# Shaping a helical minibinder against an Ancylostoma SCP domain

The site on this SCP domain-containing protein from the hookworm Ancylostoma mixes leucines and aromatic rings with charged and polar groups, spread over helices, loops and a strand. A binder has to cover the nonpolar surface without crowding it, and offer new partners to any polar groups it takes out of water.

Target sequence, possibly one domain of the full protein: MHNYYRVLLRLSHRKLLASGWAKDPKSKGGYATTAKQMLELNYDWCSGGTSGATKTYDLIKGCPQDNPKATSGYSLNFLRIQNYTVSEQDALEHAIKTWWGQLETTDLGSDTMFNGDPGISSFANMAFDQAEKVACAVKTCTVQGQTLIACQYSPGITNGNKIYEKGDVCSGCNKLTPSRKCSNPRGLCLNP

Starting binder, 64 residues long: DDEFFDKKTILAFMKIELKELFKEAKDMMKYMKKNGPTEKDYEKLKILIYDLYEVKQAYKKIKN

Computed backbone of the complex, before any changes:
């Protein structure tokens, strides 16, 4: 069940970013530079025991008043919508567009260095080239009048990491440990 | 195990992927028609179409 979904749940934004097709209006060419070793991202489904999906839902299931903190070793994107009538589909769509959309308003800088800037942190969590897994959850909080959305990525980016290593698409995949093959079409370093 | 299965959220995620891929493919084809395609433009369109097909196939399998 979960291996099949790992390949097909790649965030298409990561492949387009790695291939040079993520729009970045603040960049000189209008697109972010290519990534040499962007890993494929797989959805972290429940597979027996505690999965990323379970851990992510646990952060928001209680409709917390305070914004949740990331699970240790993960990065967290979180959005609180002051509307409890939004469908799960629309809420998740809005959240993903909002988070990735930070790229449209914030320059990555020449080396893609991440230093915790909240203006780019949500994009950085999604685009981190070392991230391997993603899981998301949506909670309708009727009493609080809110819809909560969380996505977590593992391993999570930390301050001082580059968001991704610049370079020719997939040129770094076979230098990773373990070595990885490039996707077809070229964009992502596949799971070994 | 089964109580943590979030089929609804994953299908929602896949629908978002399909909408974005389809919009970008359509925009790319419009751009190429106006400006004439380059080899690099063709590479982008190939990526979009391949991913669109893969996500659509995975969606069908999960929904069933």
């Amino acid at each position: 069940m979960h291996n099949y979904y790992r390949v097909l749940l790649r965030l298409s934004h990561r492949k387009l970013l790695a291939s040079g097709w993520a729009k970045d209006p603040k960049s000189k060419g209008g697109y972010a530079t290519t990534a040499k070793q962007m890993l494929e991202l797989n959805y972290d489904w429940c597979s027996g025991g505690t999965s990323g999906a379970t851990k992510t839902y646990d952060l928001i299931k209680g409709c917390p008043q305070d914004n949740p903190k990331a699970t240790s070793g993960y990065s967290l994107n979180f959005l609180r919508i002051q509307n409890y009538t939004v469908s799960e589909q629309d809420a998740l769509e809005h959240a993903i567009k909002t988070w990735w959309g930070q790229l449209e308003t914030t320059d990555l800088g020449s080396d893609t260095m991440f230093n915790g800037d909240p203006g780019i942190s949500s994009f950085a969590n999604m685009a981190f080239d070392q991230a391997e897994k993603v899981a998301c959850a949506v909670k309708t909080c009727t009493v609080q009048g809110q819809t909560l959305i969380a996505c977590q990525y593992s391993p999570g980016i930390t301050n001082g990491n580059k968001i991704y290593e610049k370079g020719d698409v997939c040129s770094g995949c076979n230098k990773l440990t373990p070595s990885r093959k490039c996707s077809n079409p070229r964009g992502l370093c596949l799971n070994p | 195990d089964d109580e943590f299965f979030d089929k609804k959220t994953i299908l929602a995620f896949m629908k978002i992927e399909l909408k974005e891929l389809f919009k970008e493919a359509k925009d790319m084809m419009k751009y190429m028609k106006k400006n004439g395609p380059t080899e690099k433009d063709y590479e982008k369109l190939k990526i979009l179409i391949y991913d669109l097909y893969e996500v659509k196939q995975a969606y069908k399998k999960i929904k069933n």

All structures and binding outcomes here are computed, and none comes from an experiment. Each step mutates the running best and is compared with it.

## Step 1: K19A and D51M

With K19A in binder helix 1 and D51M in helix 2, the design ranks lower than the start. Both mutations trade a charge for a nonpolar side chain. Neither design is placed reliably on the target, so contacts cannot explain the result.

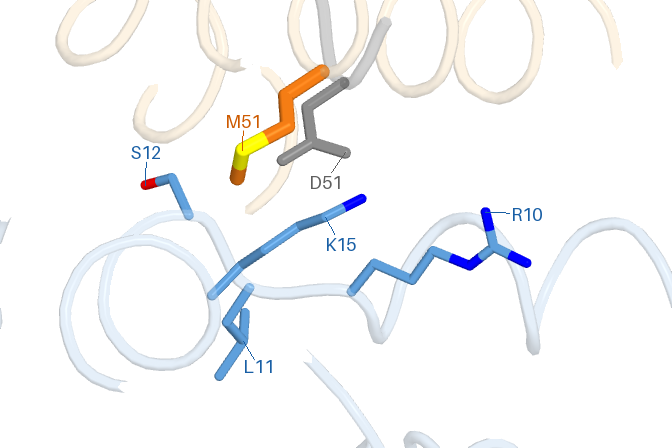
D51M near target R10, L11, S12 and K15, with the old side chain in gray, the new one in orange and target residues in blue. Only one of the repeated predictions is pictured each time, with dashes for its possible hydrogen bonds; the text counts only contacts that most of the models share.

## Step 2: D41I and K61I

Computed binding goes down when helix 2 takes D41I and K61I. Two charged residues become branched hydrocarbons, but the binder's placement remains uncertain and offers no explanation. The start is still the running best.

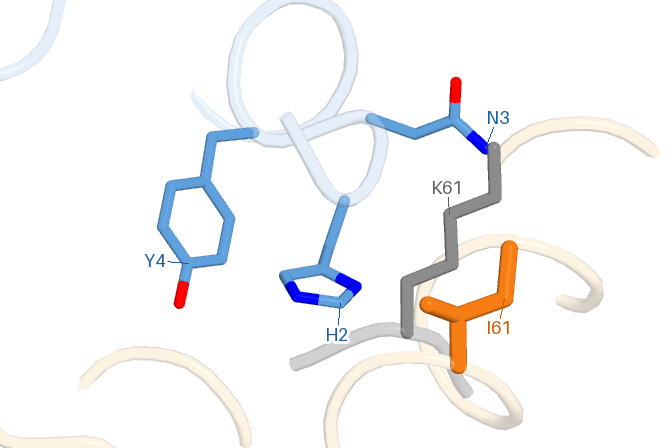
K61I with target H2, N3 and Y4.

## Step 3: F5M and K61R

Combining F5M in helix 1 with K61R in helix 2 is predicted to be harmful. One replaces a ring with a flexible chain, and the other keeps a positive charge. There is again no dependable complex to interpret, and both are dropped.

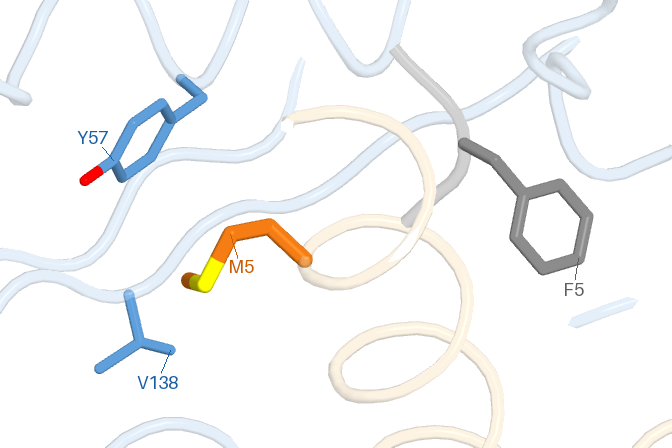
F5M near target Y57 and V138, with the old binder superimposed on the new pose.

## Step 4: A12M

A12M, in helix 1, is predicted to stabilize the complex. The binder now takes a well-defined position, with M12 lying against target E88 and Q89 and its backbone hydrogen-bonding to Q89. Methionine probably helps by reaching the nonpolar stems of these polar side chains, which alanine's methyl group would cover poorly. This design becomes the running best.

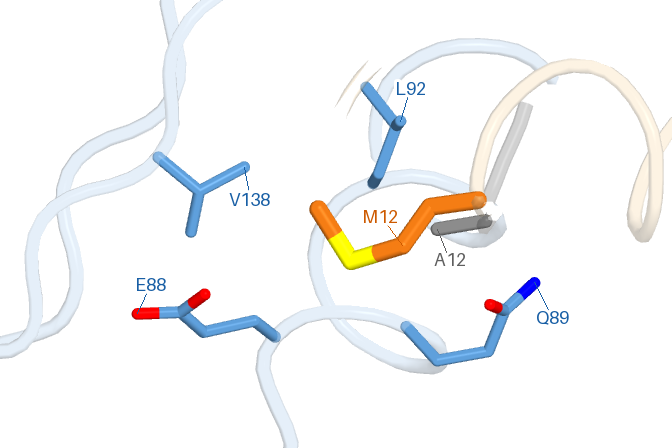
A12M among target E88, Q89, L92 and V138.

## Step 5: M12R and K61V

The variant carrying M12R and K61V ranks far lower. In the running best, binder M12 rests on target E88 and Q89, and binder K61 on target Y4. After the mutations, the binder has no reliable placement. Arginine's charged tip may be hard to accommodate where methionine fits, even beside a glutamate, but K61V could also be responsible. Neither is kept.

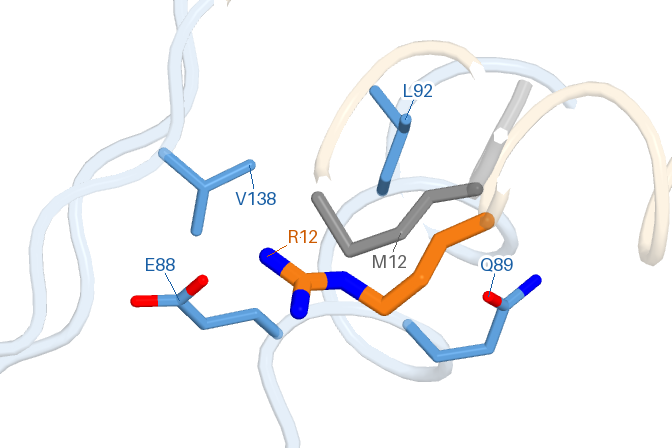
M12R near target E88, Q89, L92 and V138, with the variant superimposed on the earlier design's pose.

## Step 6: I10E and K19Y

Two helix 1 mutations, I10E and K19Y, are together predicted to destabilize the complex. Binder I10 originally sits against target Y43 and W45, while binder K19 forms a salt bridge with target E93. The variant's position is uncertain. Putting a carboxylate against aromatic rings and removing a charge pair are both plausible costs, and the running best stands.

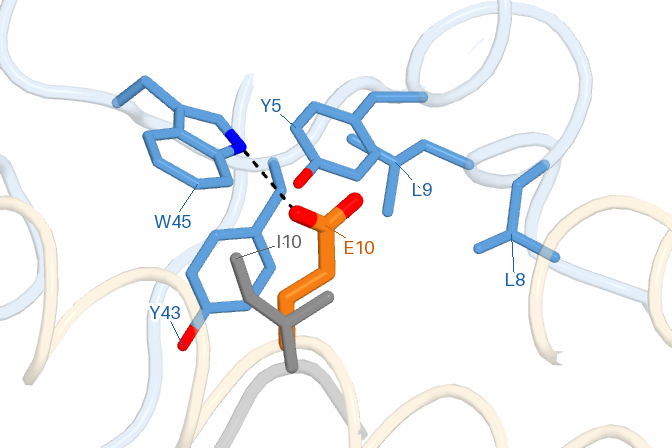
I10E with target Y5, L8, L9, Y43 and W45.

## Step 7: K19N and K44V

With K19N and K44V, computed binding goes down sharply. Neutral asparagine cannot keep the salt bridge to target E93, and valine may be too short to cover target W21 as K44 does from binder helix 2. These remain inferences, since the variant has no well-defined binding mode. Both mutations are discarded.

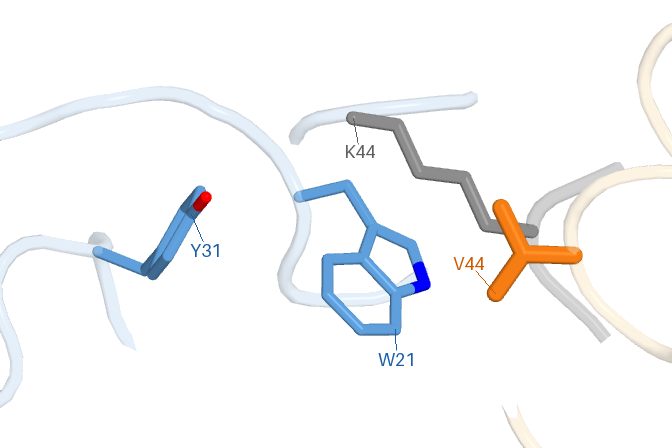
K44V beside target W21 and Y31.

## Step 8: F13L and K40Q

F13L in helix 1, paired with K40Q in helix 2, is predicted to be very helpful. Binder F13 contacts target L9, L11 and I96, whereas L13 settles against Y43, L92 and C136. Binder position 40 touches target W21 both before and after. Elsewhere, binder M12 gains contact with target L92, and binder K46 loses contact with target P185.

The rearrangement suggests that leucine fits this nonpolar patch better than a rigid ring does, although its effect is not separated from that of K40Q. Both join A12M in the running best.

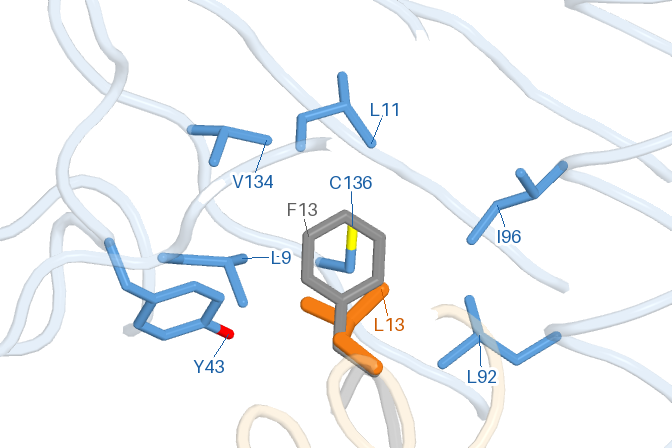
F13L among target L9, L11, Y43, L92, I96, V134 and C136.

## Step 9: I16L and E20L

Placing two leucines in helix 1, I16L and E20L, gives a design that ranks lower. Binder position 16 stays against target E93 but shifts from L92 to I96. Binder E20 hydrogen-bonds to target H13, which L20 only grazes. The lost polar bond, the altered packing or both may account for the decline, and neither mutation is retained.

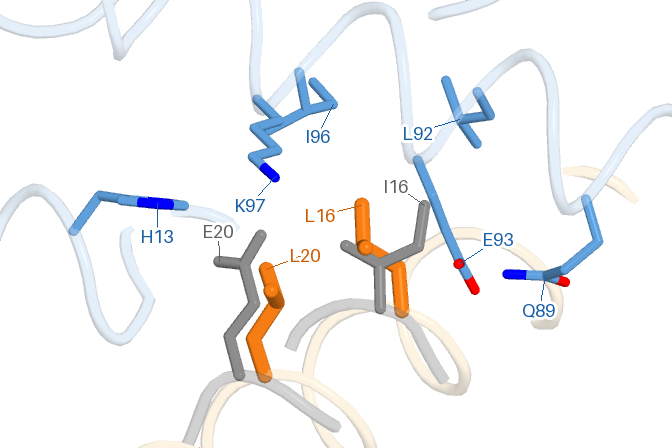
I16L and E20L with target H13, Q89, L92, E93, I96 and K97.

## Step 10: E17A

On its own, E17A in helix 1 is predicted to be harmful. Binder E17 lies along target L11 and hydrogen-bonds to the backbone of target S12, while alanine makes no persistent contact. A new contact between binder I62 and target Y5 does not compensate. The position appears to need a hydrogen-bond acceptor that reaches the target backbone, and E17 stays.

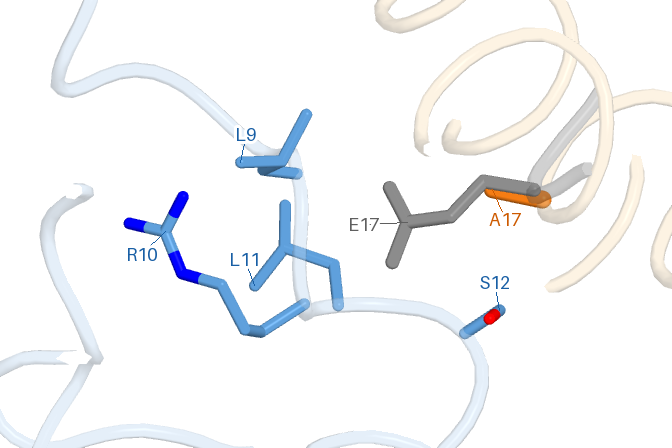
E17A beside target L9, R10, L11 and S12.

## Step 11: K7F and E17V

K7F and E17V, both in helix 1, are predicted to destabilize the complex strongly. Binder position 7 only brushes target W45 with either side chain. Binder V17 loses the hydrogen bond to target S12 and scarcely reaches L11. Binder L13 also loses target C136, while binder I10 gains target Y5.

The missing hydrogen bond probably contributes, as with alanine, but the larger penalty could come from either mutation. The running best is unchanged.

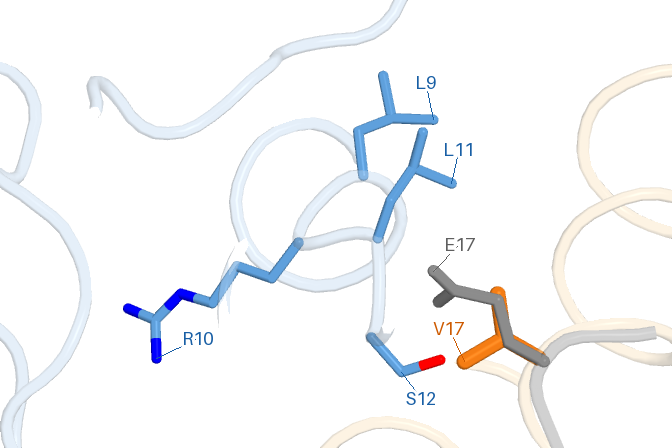
E17V beside target L9, R10, L11 and S12.

## Step 12: E17D and I62V

E17D together with I62V is predicted to be harmless, ranking about level with the running best. Binder D17 preserves the contact with target L11 and the bond to the S12 backbone, and adds packing and a further hydrogen bond to S12. Near the end of binder helix 2, V62 meets target Y4, where I62 has no consistent partner.

Set beside alanine and valine, aspartate suggests that the carboxylate at position 17 matters more than its exact reach. With no clear gain, the pair is not carried forward.

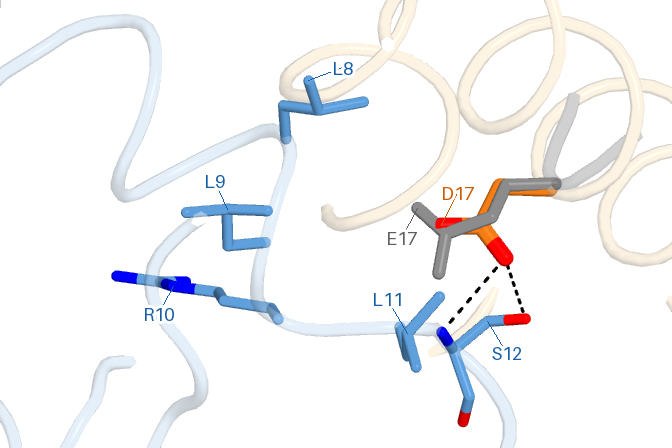
E17D with target L8, L9, R10, L11 and S12.

## Step 13: D2G

Computed binding is essentially unchanged by D2G. At the start of binder helix 1, D2 only skims target T54, and glycine makes no lasting contact. So marginal an interaction probably contributes little. The running best keeps D2.

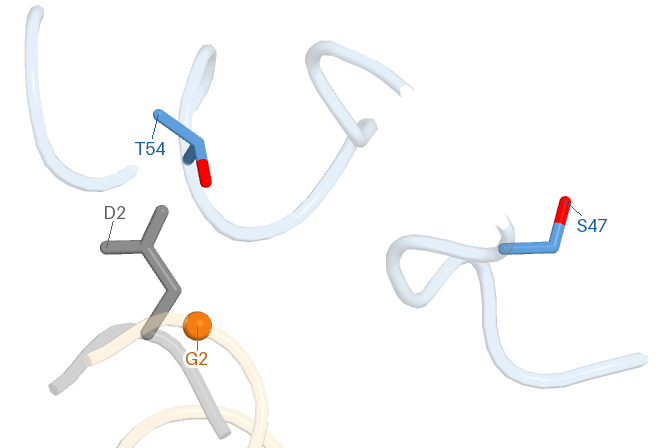
D2G near target S47 and T54.

## Step 14: T9I and I10V

With the adjacent helix 1 mutations T9I and I10V, computed binding goes up. Binder T9 contacts target C136, and I9 extends to Y43 as well. The smaller binder V10 still reaches target Y43 and W45. Replacing threonine's hydroxyl with hydrocarbon plausibly suits these nonpolar surroundings, though neither mutation is tested alone. Both enter the running best.

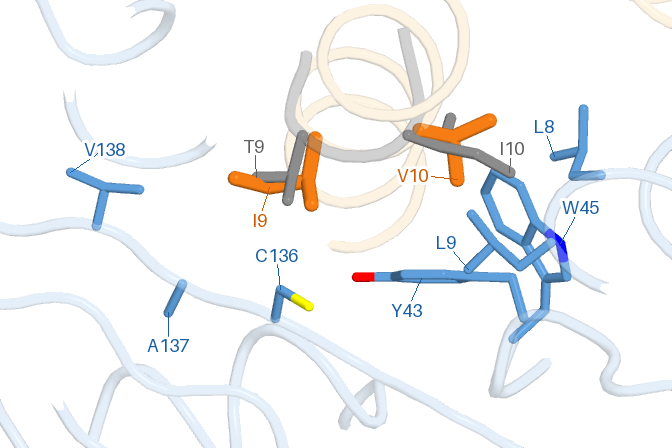
T9I and I10V among target L8, L9, Y43, W45, C136, A137 and V138.

## Step 15: K8A and E54N

The design with K8A in helix 1 and E54N in helix 2 ranks lower. Binder K8 forms a salt bridge with target E88, and binder E54 lightly touches target R10. Neither replacement holds a steady contact. Binder M12 also loses target L92, while binder I62 picks up target V7. The lost charge pair is a likely cost, though E54N may contribute, and both mutations are dropped.

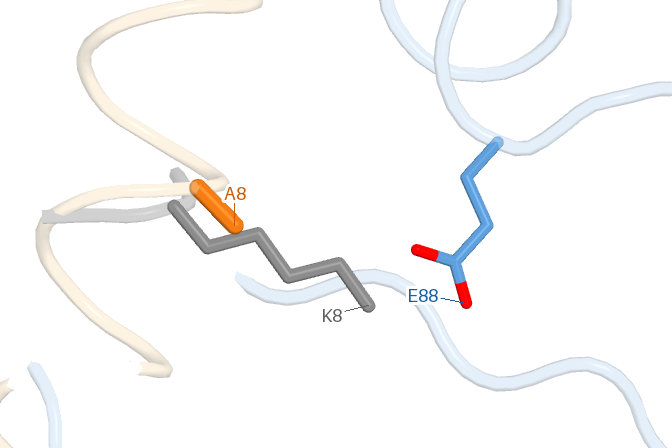
K8A beside target E88.

## The final design: T9I, I10V, A12M, F13L and K40Q

The best design overall comes from step 14: DDEFFDKKIVLMLMKIELKELFKEAKDMMKYMKKNGPTEQDYEKLKILIYDLYEVKQAYKKIKN

It ranks far higher than the start, and its interface is predicted with confidence.

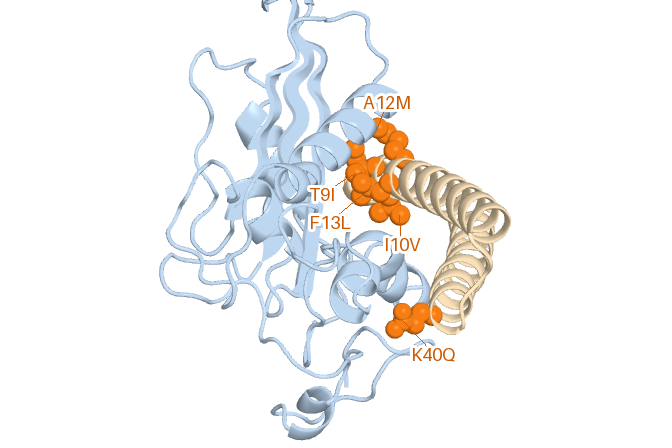
The whole final complex, with the target in pale blue, the binder in pale orange and side chains that differ from the start as orange spheres.

## What this target wants from a binder

The predictions favor an aliphatic face on binder helix 1. Binder I9, V10 and L13 together cover target L9, Y43, W45, L92 and C136. Binder M12 spans target E88, Q89 and L92, and binder I16 extends the patch across L92 and E93. Methionine at position 12 is the only gain isolated by a single mutation. Fit appears to matter more than bulk, since both favorable pairs include a smaller nonpolar side chain.

Around this face, the predictions favor matched polar groups: lysines at binder positions 8 and 19 for target E88 and E93, a carboxylate at 17 for target S12, and glutamate at 20 for target H13. The evidence is most direct at position 17.

Helix 2 widens the modelled interface, although its individual contributions are unresolved. Binder Q40 and K44 lie on target W21, binder I47 and Y50 on target P185, and binder L48 on target L16. Binder D51 pairs with target K15, while binder K61 and I62 cover target Y4, Y5 and L8.

The predictions disfavor small nonpolar residues at binder position 17. On the weaker evidence of paired mutations, they also argue against adding charge at positions 10 and 12, or removing the salt bridges and hydrogen bonds that border the nonpolar face.